# Recognizing a mixed polar and nonpolar site on an iron transporter

A surface that mixes hydrophobic side chains, exposed backbone and charges of both signs poses a chemical problem: a binder must cover the nonpolar parts without stranding polar groups away from water. Here the surface belongs to an iron transporter from Pseudomonadota, possibly just one domain of it, and the binder is a helical minibinder of 94 residues.

Target sequence: MNSAVFPSALQTQTRLDQCRKGATLRVTGLLPQSLFGSHDEQVGLRLKELGFLPGAHLKVIGFGLFGGDPMAVQVNGTKFALRRAEAAKICVEEVTQVGGR

Starting binder sequence: SEEYRRRVEFVRKLYRRTKALLEAGDLKGLRRLMEEMEEEAKEVFGDGPPPPQFDFIPFFIREMLRAIDAGDLDAARFVLEIYKENLEDFLKDQ

Structure prediction before any mutation:
């Protein structure tokens, strides 16, 4: 009994690399990225090991010069400098929690 | 403990030495340092992943090497700044 659930969820999902500095987010899942080729599964596994799992709360800390690679993200109190391609594997949704920031 | 003190000293040394070489613009020295510290991390933390409170270390080394390979000093400075922020937070919690 899944009338319109899948299309609605896909339409509202954004990827971490599309998010602005200061965004407060929740991970909804990880997607393959063809850029990584045969290494894609290893990249995804490594991101999960760092804490990028469904339900994890993230904050976009900043970007390298000119807003390019890398981007900095905080998860579980630790900040990581991710490549945009890695961030593009991470699906997120906006968090409207305490403070609404 | 003496083990924990060695780990904290490693984290501080990595920052200090990286900063000095980056300020000098010494990309070859930075590469040698990253390789040396990656090997030393095995002695300090063992061959497996480090404990969670230290997991920013292998990620920093990887991202710094990527910036070095690209010849991108601005990326290297950004990566080092993120490491500094993690280090400062880590030290506040001690």

Every structure here is predicted, and every verdict on binding is computed from those structures rather than measured. Each variant is made from, and compared with, the working design, meaning the best so far. Substitutions always refer to the binder.

## R62E/N86M

Binder R62, in helix 3, forms a salt bridge with target E86 while lying near the like charge of target R83. Binder N86, in helix 4, rests against target K79 and hydrogen-bonds to its backbone. Summary for R62E/N86M: a large predicted setback.

The model finds no reliable placement for the binder. Methionine cannot replace the asparagine's hydrogen bond, a plausible cause, although this pair does not separate the two substitutions.

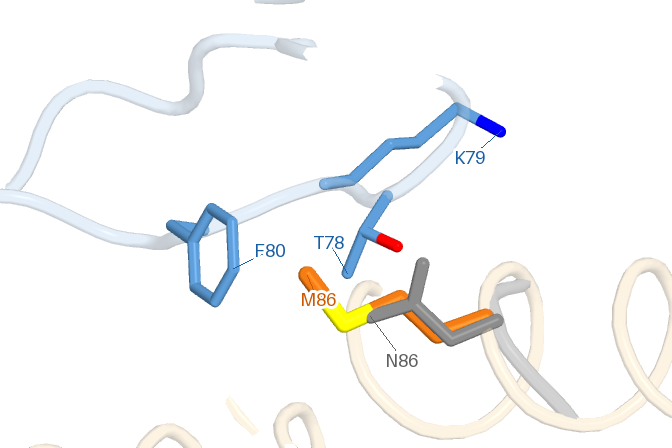
N86M laid onto the earlier pose, with the old side chain gray, the new one orange and target T78, K79 and F80 blue. Throughout, dashed lines are the polar contacts of just the one model drawn; a bond that most other predictions lack is treated as absent in the text.

## F56I/E63G

In binder helix 3, F56 only grazes target T78 and F80, while E63 pairs with target R83 close to the acidic target E86. F56I/E63G: a much worse binder in prediction.

No convincing complex emerges. Either the loss of an aromatic ring or glycine's tendency to loosen a helix could be responsible.

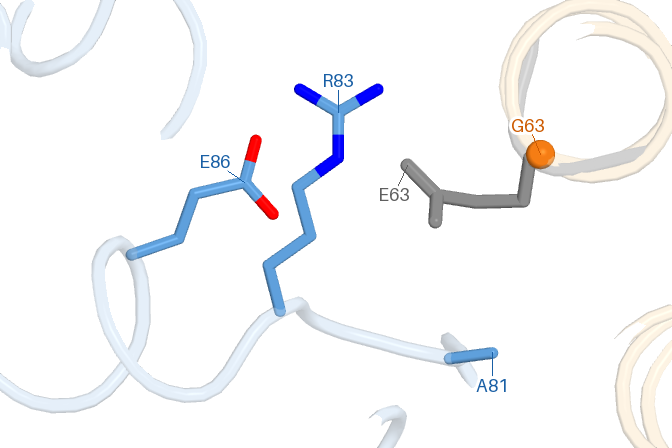
E63G laid onto the earlier pose, with target A81, R83 and E86.

## F56I/R66K/F78P

Besides F56, this variant alters binder R66, which lies against target R83, and binder F78 in helix 4, whose ring covers target G62, F63, G64, P70, M71 and A72. The variant is predicted to bind less avidly than the working design.

Its binding mode is uncertain. Proline both removes the ring and disrupts helical hydrogen bonding, but the other substitutions may contribute.

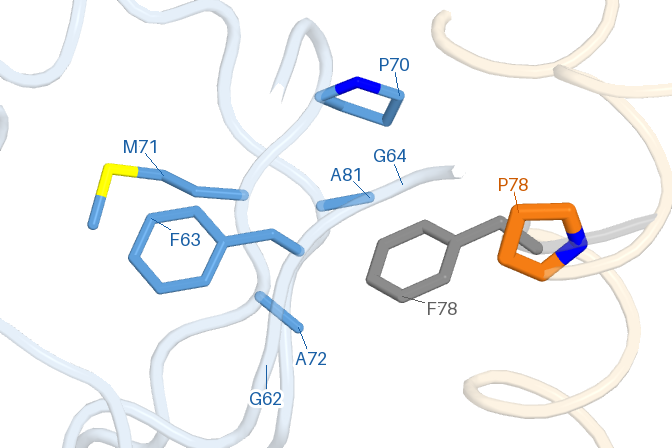
F78P laid onto the earlier pose, with target G62, F63, G64, P70, M71, A72 and A81.

## F56G/F78V

Two binder rings give way to smaller residues: F56 at the margin of the interface and F78 on the target's G62–A72 patch. Summary for F56G/F78V: a large computed setback.

The binder cannot be placed with confidence. Lost nonpolar packing is a reasonable explanation, at either position or both.

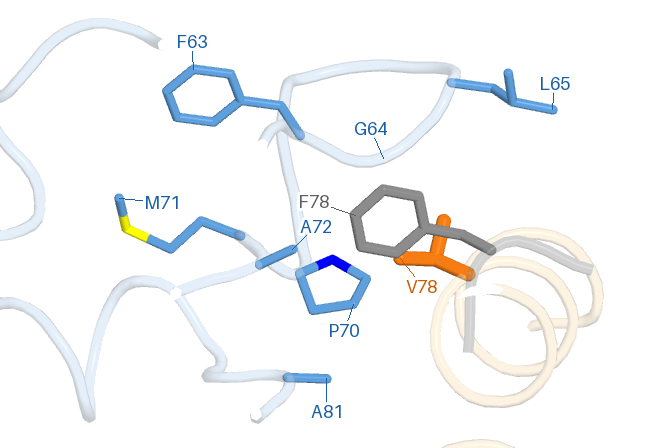
F78V with target F63, G64, L65, P70, M71, A72 and A81.

## F78K

This time binder F78, with its broad contact across that patch, changes alone. F78K: a far worse binder, as modelled.

No dependable pose remains. Glycines leave the target's backbone exposed, and with the neighboring proline and alanine they probably offer a seat better suited to a flat, nonpolar ring than to a flexible, charged chain.

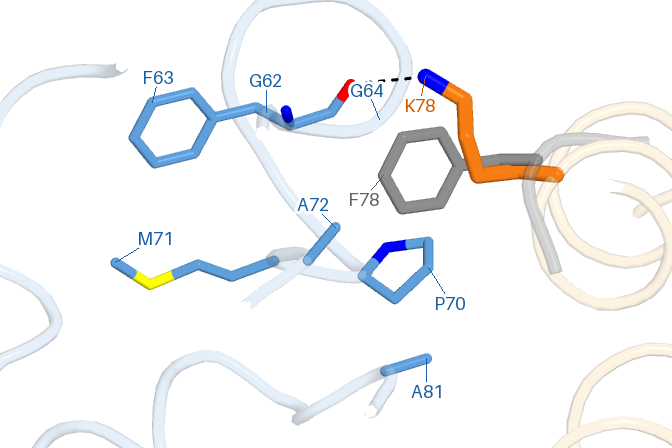
F78K with target G62, F63, G64, P70, M71, A72 and A81.

## E63M

Methionine removes the charge of binder E63, which bridges to target R83 but also sits near target E86. The E63M variant is expected to bind about as well as the working design, and is not kept.

Binder M63 leans on target R83, and binder I82 gains contact with target A81. The salt bridge seems replaceable, perhaps because packing and reduced repulsion offset its loss.

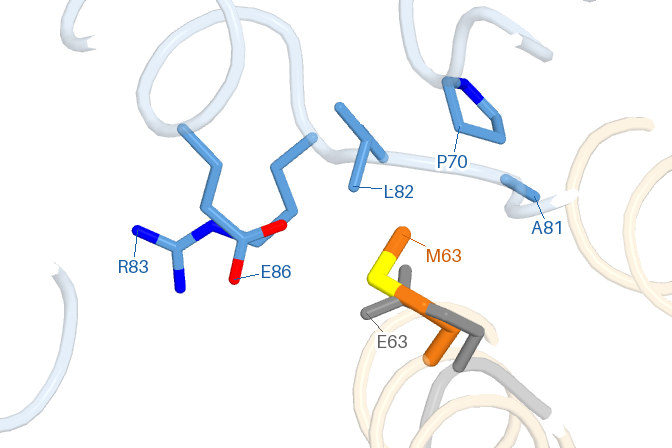
E63M with target P70, A81, L82, R83 and E86.

## F56L

Leucine keeps the hydrophobic character of binder F56, which just brushes target T78 and F80. Summary for F56L: a large setback in predicted binding.

The model no longer settles on a complex. Such light contacts do not explain the loss; the ring may instead support the binder's own fold. Its removal could also have hurt the earlier variants carrying F56I or F56G.

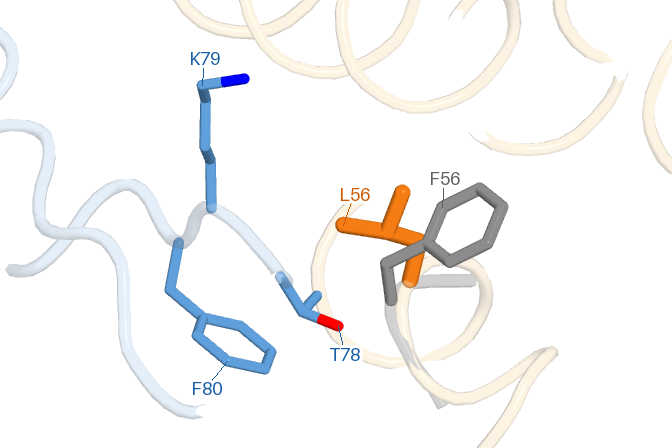
F56L laid onto the earlier pose, with target T78, K79 and F80.

## R62E

The charge of binder R62, attracted to target E86 and repelled by target R83, is now reversed on its own. R62E: a better predicted binder, and the new working design.

Binder E62 makes no persistent target contact, so the benefit may come from removing a positive charge near target R83. The result also implicates N86M in the earlier R62E/N86M loss.

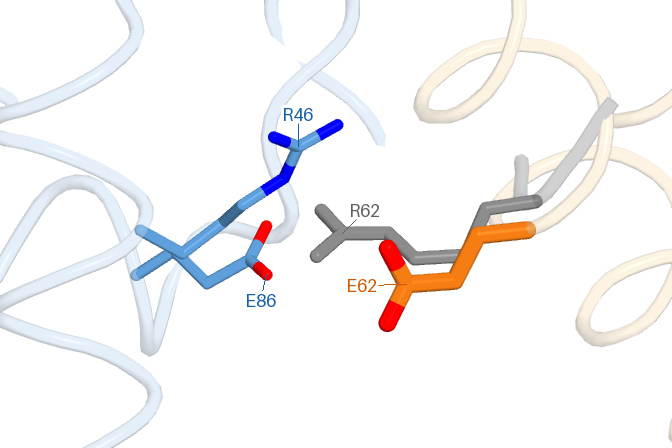
R62E with target R46 and E86.

## V11A/F59H

Binder V11, in helix 1, has no lasting target contact, whereas F59, in helix 3, packs against target L50, F80 and L82. The V11A/F59H variant is predicted to bind more avidly than the working design, and both substitutions are carried forward.

Binder H59 retains target L50 and F80 but loses L82. Binder A11 stays off the interface, and binder E85 stops packing against target K79. Position 59 apparently does not need phenylalanine, though neither substitution can be credited alone.

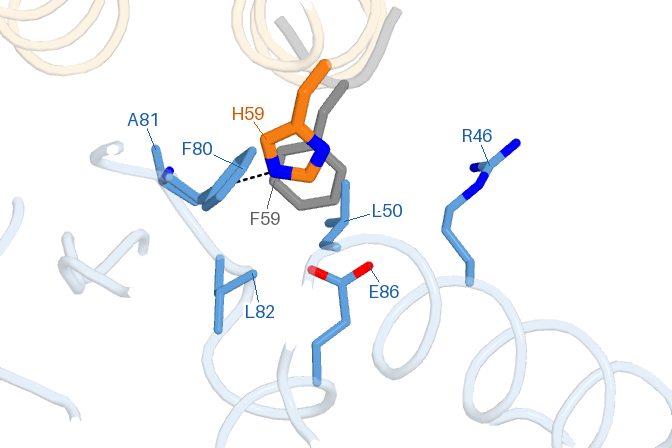
F59H with target R46, L50, F80, A81, L82 and E86.

## F78N

A small amide replaces binder F78, which still spans the target's G62–A72 patch. Summary for F78N: a severe predicted setback.

The binder has no well-defined position on the target. Asparagine is probably too short to cover the patch and too polar to bury cheaply.

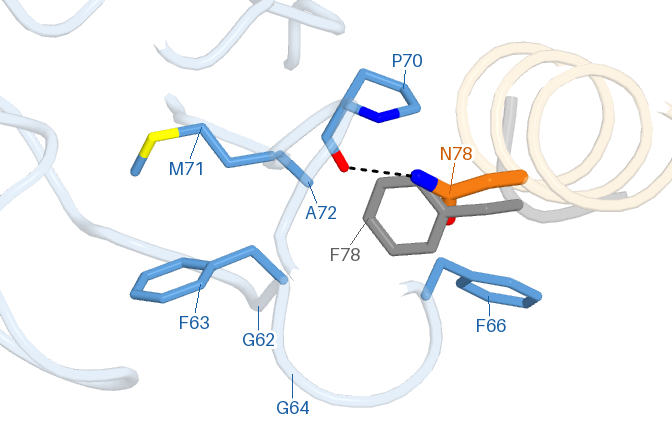
F78N with target G62, F63, G64, F66, P70, M71 and A72.

## E63Y/F78Y

Tyrosines replace binder E63, now resting on target A81, and binder F78 on its usual patch. E63Y/F78Y: a much poorer binder by computation.

Binder Y63 touches target A81 and L82 and hydrogen-bonds to target E86. Binder Y78 hydrogen-bonds to the backbone of target G62 and F63 and keeps most of the ring's packing, though not with target M71. These contacts do not readily explain the decline; the new bonds may fail to repay the cost of stripping water from the hydroxyls.

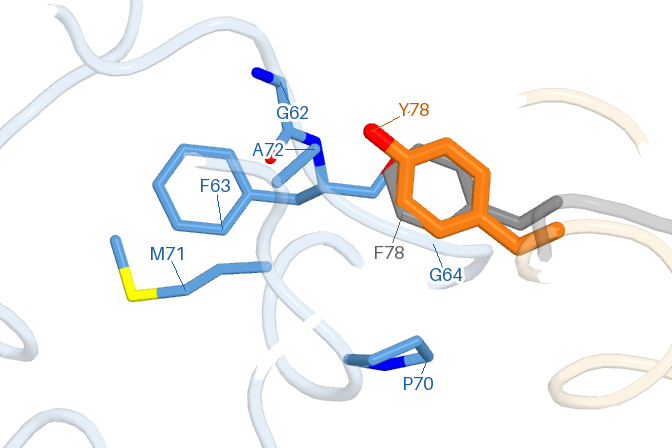
F78Y with target G62, F63, G64, P70, M71 and A72.

## D55A/R66A/F78R

Binder D55, in helix 3, has no steady target partner. Binder R66 bridges to target E86, lies against target R83 and is near target R46, while binder F78 covers its patch. This variant is expected to bind less avidly than the working design.

Binder A55 skims target E49, L50 and F80, A66 keeps only the packing against target R83, and R78 reaches just target G64 and P70. Binder E63 trades target A81 for a salt bridge with target R83, and binder P49 and I82 pick up target E49 and F80, respectively. These gains presumably fall short of replacing the lost ring and R66 salt bridge.

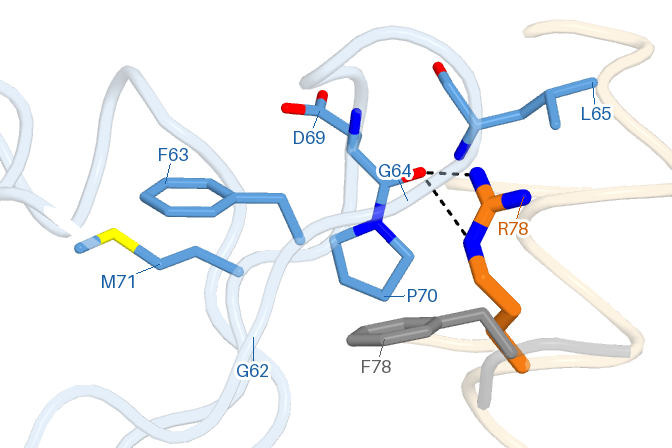
F78R with target G62, F63, G64, L65, D69, P70 and M71.

## D74L/F78H/N86I

All three positions lie along binder helix 4: D74 touches target L65 and F66, F78 covers the adjoining patch, and N86 bonds to the backbone of target K79. Summary for D74L/F78H/N86I: a major modelled setback.

No trustworthy arrangement is found. Histidine is more polar than phenylalanine, and isoleucine cannot make the side-chain hydrogen bond, but the share of each substitution is unknown.

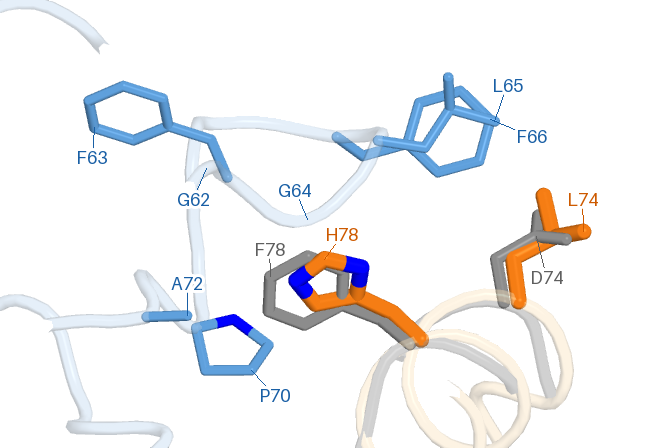
F78H and D74L laid onto the earlier pose, with target G62, F63, G64, L65, F66, P70 and A72.

## E39K

This charge reversal affects binder E39, in helix 2, which has no regular contact with the target. E39K: essentially no change in predicted binding.

The lysine finds no target partner either, probably being too distant to matter, and is not retained.

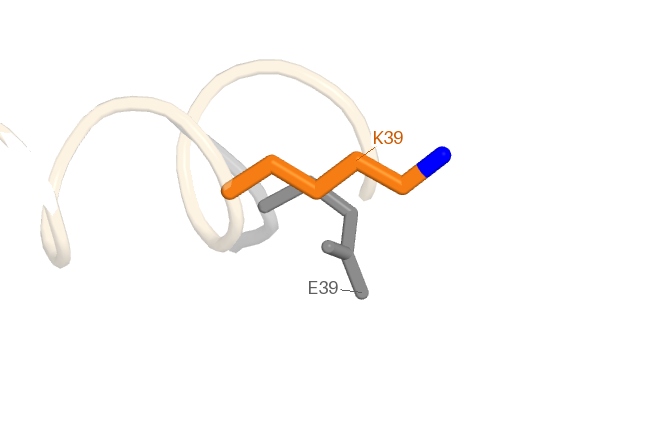
E39K, with no target residue close enough to draw.

## D55N/H59G/E62D

Along binder helix 3, D55 has no stable target contact, H59 rests on target L50 and F80, and E62 now forms a salt bridge with target R46. The D55N/H59G/E62D variant is predicted to bind more avidly than the working design, and replaces it.

The new contacts are faint: binder N55 brushes target E49, L50, T78 and F80, G59 target F80, and D62 target R46. Binder E63 gains packing against target F80, while binder F78 loses target M71. Shorter side chains may let the helix settle more favorably, but the individual effects are unresolved.

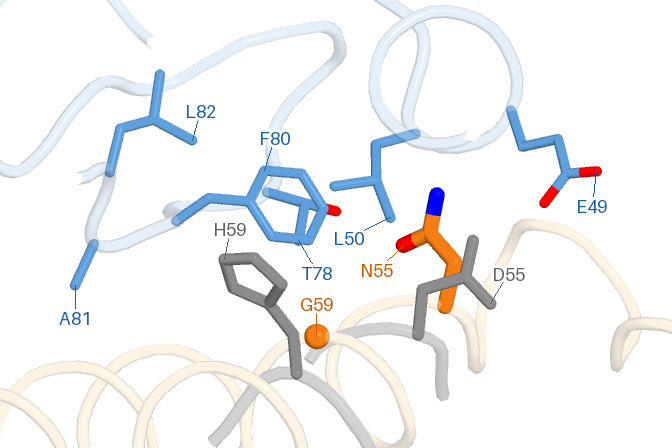
H59G and D55N with target E49, L50, T78, F80, A81 and L82.

## N55D/D62E/F78Y

The lightly engaged binder N55 and D62 revert to their previous residues, and a hydroxyl is added to binder F78, now against target F63, G64, P70, A72 and A81. Summary for N55D/D62E/F78Y: a large setback in the prediction.

The pose becomes uncertain. Because D55 and E62 were tolerated before, and both variants containing Y78 fare badly, suspicion falls on the hydroxyl, although it is not tested alone.

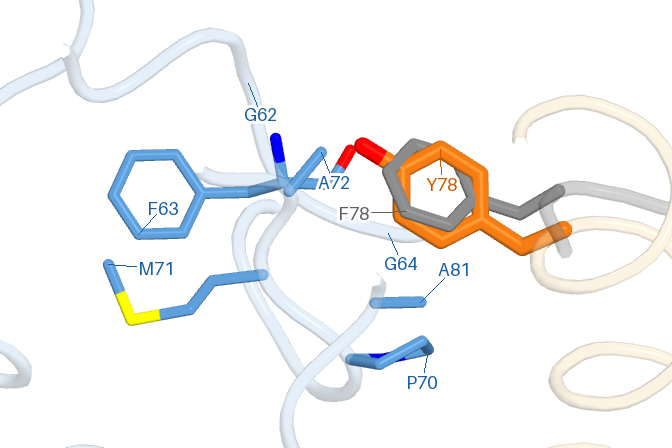
F78Y with target G62, F63, G64, P70, M71, A72 and A81.

## E39K on the revised design

Binder E39 remains clear of the target after the changes to helix 3. E39K: about the same computed binding.

Binder K39 again makes no lasting target contact, suggesting that the site is indifferent to this charge. The working design keeps glutamate.

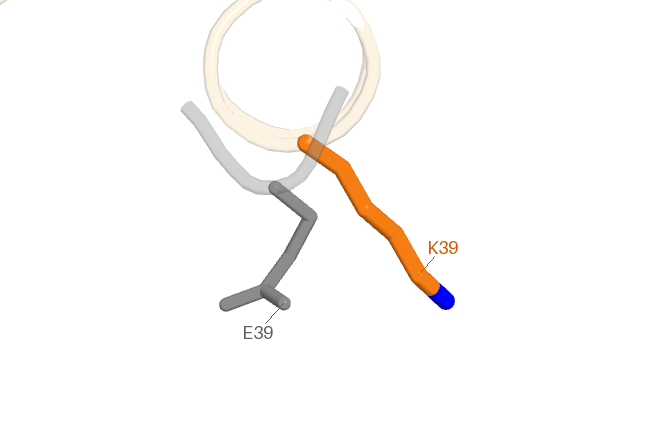
E39K, with no target residue near enough to appear.

## E85W

Binder E85, in helix 4, forms a salt bridge with target K79 and is exchanged for a bulky, neutral tryptophan. The E85W variant is expected to bind far less avidly than the working design.

The indole lies against target K79 but cannot balance its charge. Packing appears to be a poor substitute for this ion pair.

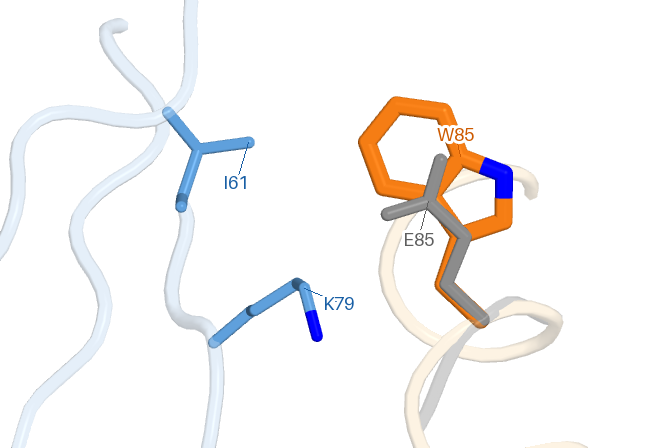
E85W with target I61 and K79.

## The resulting design

The best design of the series carries V11A/D55N/F59G/R62D relative to the start. It is predicted to bind far better than the start, through a confidently modelled interface.

Final binder sequence: SEEYRRRVEFARKLYRRTKALLEAGDLKGLRRLMEEMEEEAKEVFGDGPPPPQFNFIPGFIDEMLRAIDAGDLDAARFVLEIYKENLEDFLKDQ

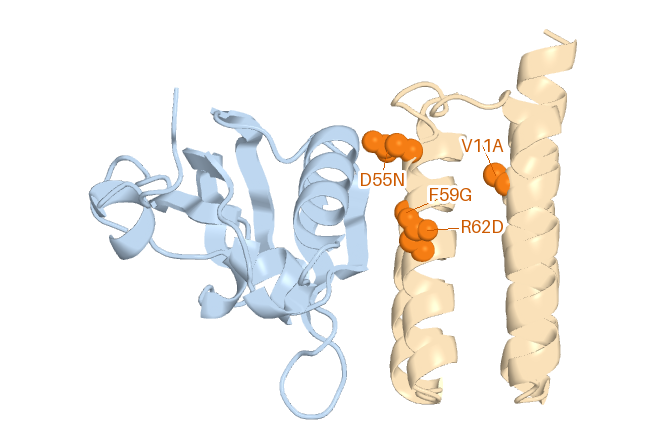
The whole final complex, with the target pale blue, the binder pale orange and side chains that differ from the start as orange spheres.

## What this target wants from a binder

The predictions favor an interface anchored by binder helix 4. Position 78 calls for phenylalanine against target F63, G64, P70, A72 and A81, flanked by binder D74 on target L65 and binder I82 on target A72 and K79. Target K79 is best met by an acid at binder 85 for its charge and, on less direct evidence, an asparagine at binder 86 for its backbone.

On helix 3, binder E63 and R66 hydrogen-bond to the backbone of target A81, and R66 also pairs with target E86, although position 63 tolerates methionine in the starting design. The predictions favor keeping binder F56 despite its light contact, and an acid rather than arginine at binder 62. A small residue at binder 59 and a neutral amide at 55 are favored as part of a combination.

The changes to avoid, by these predictions, are replacing binder F56 or F78, even with similar residues, and trading the polar partners of target K79 for hydrophobic bulk.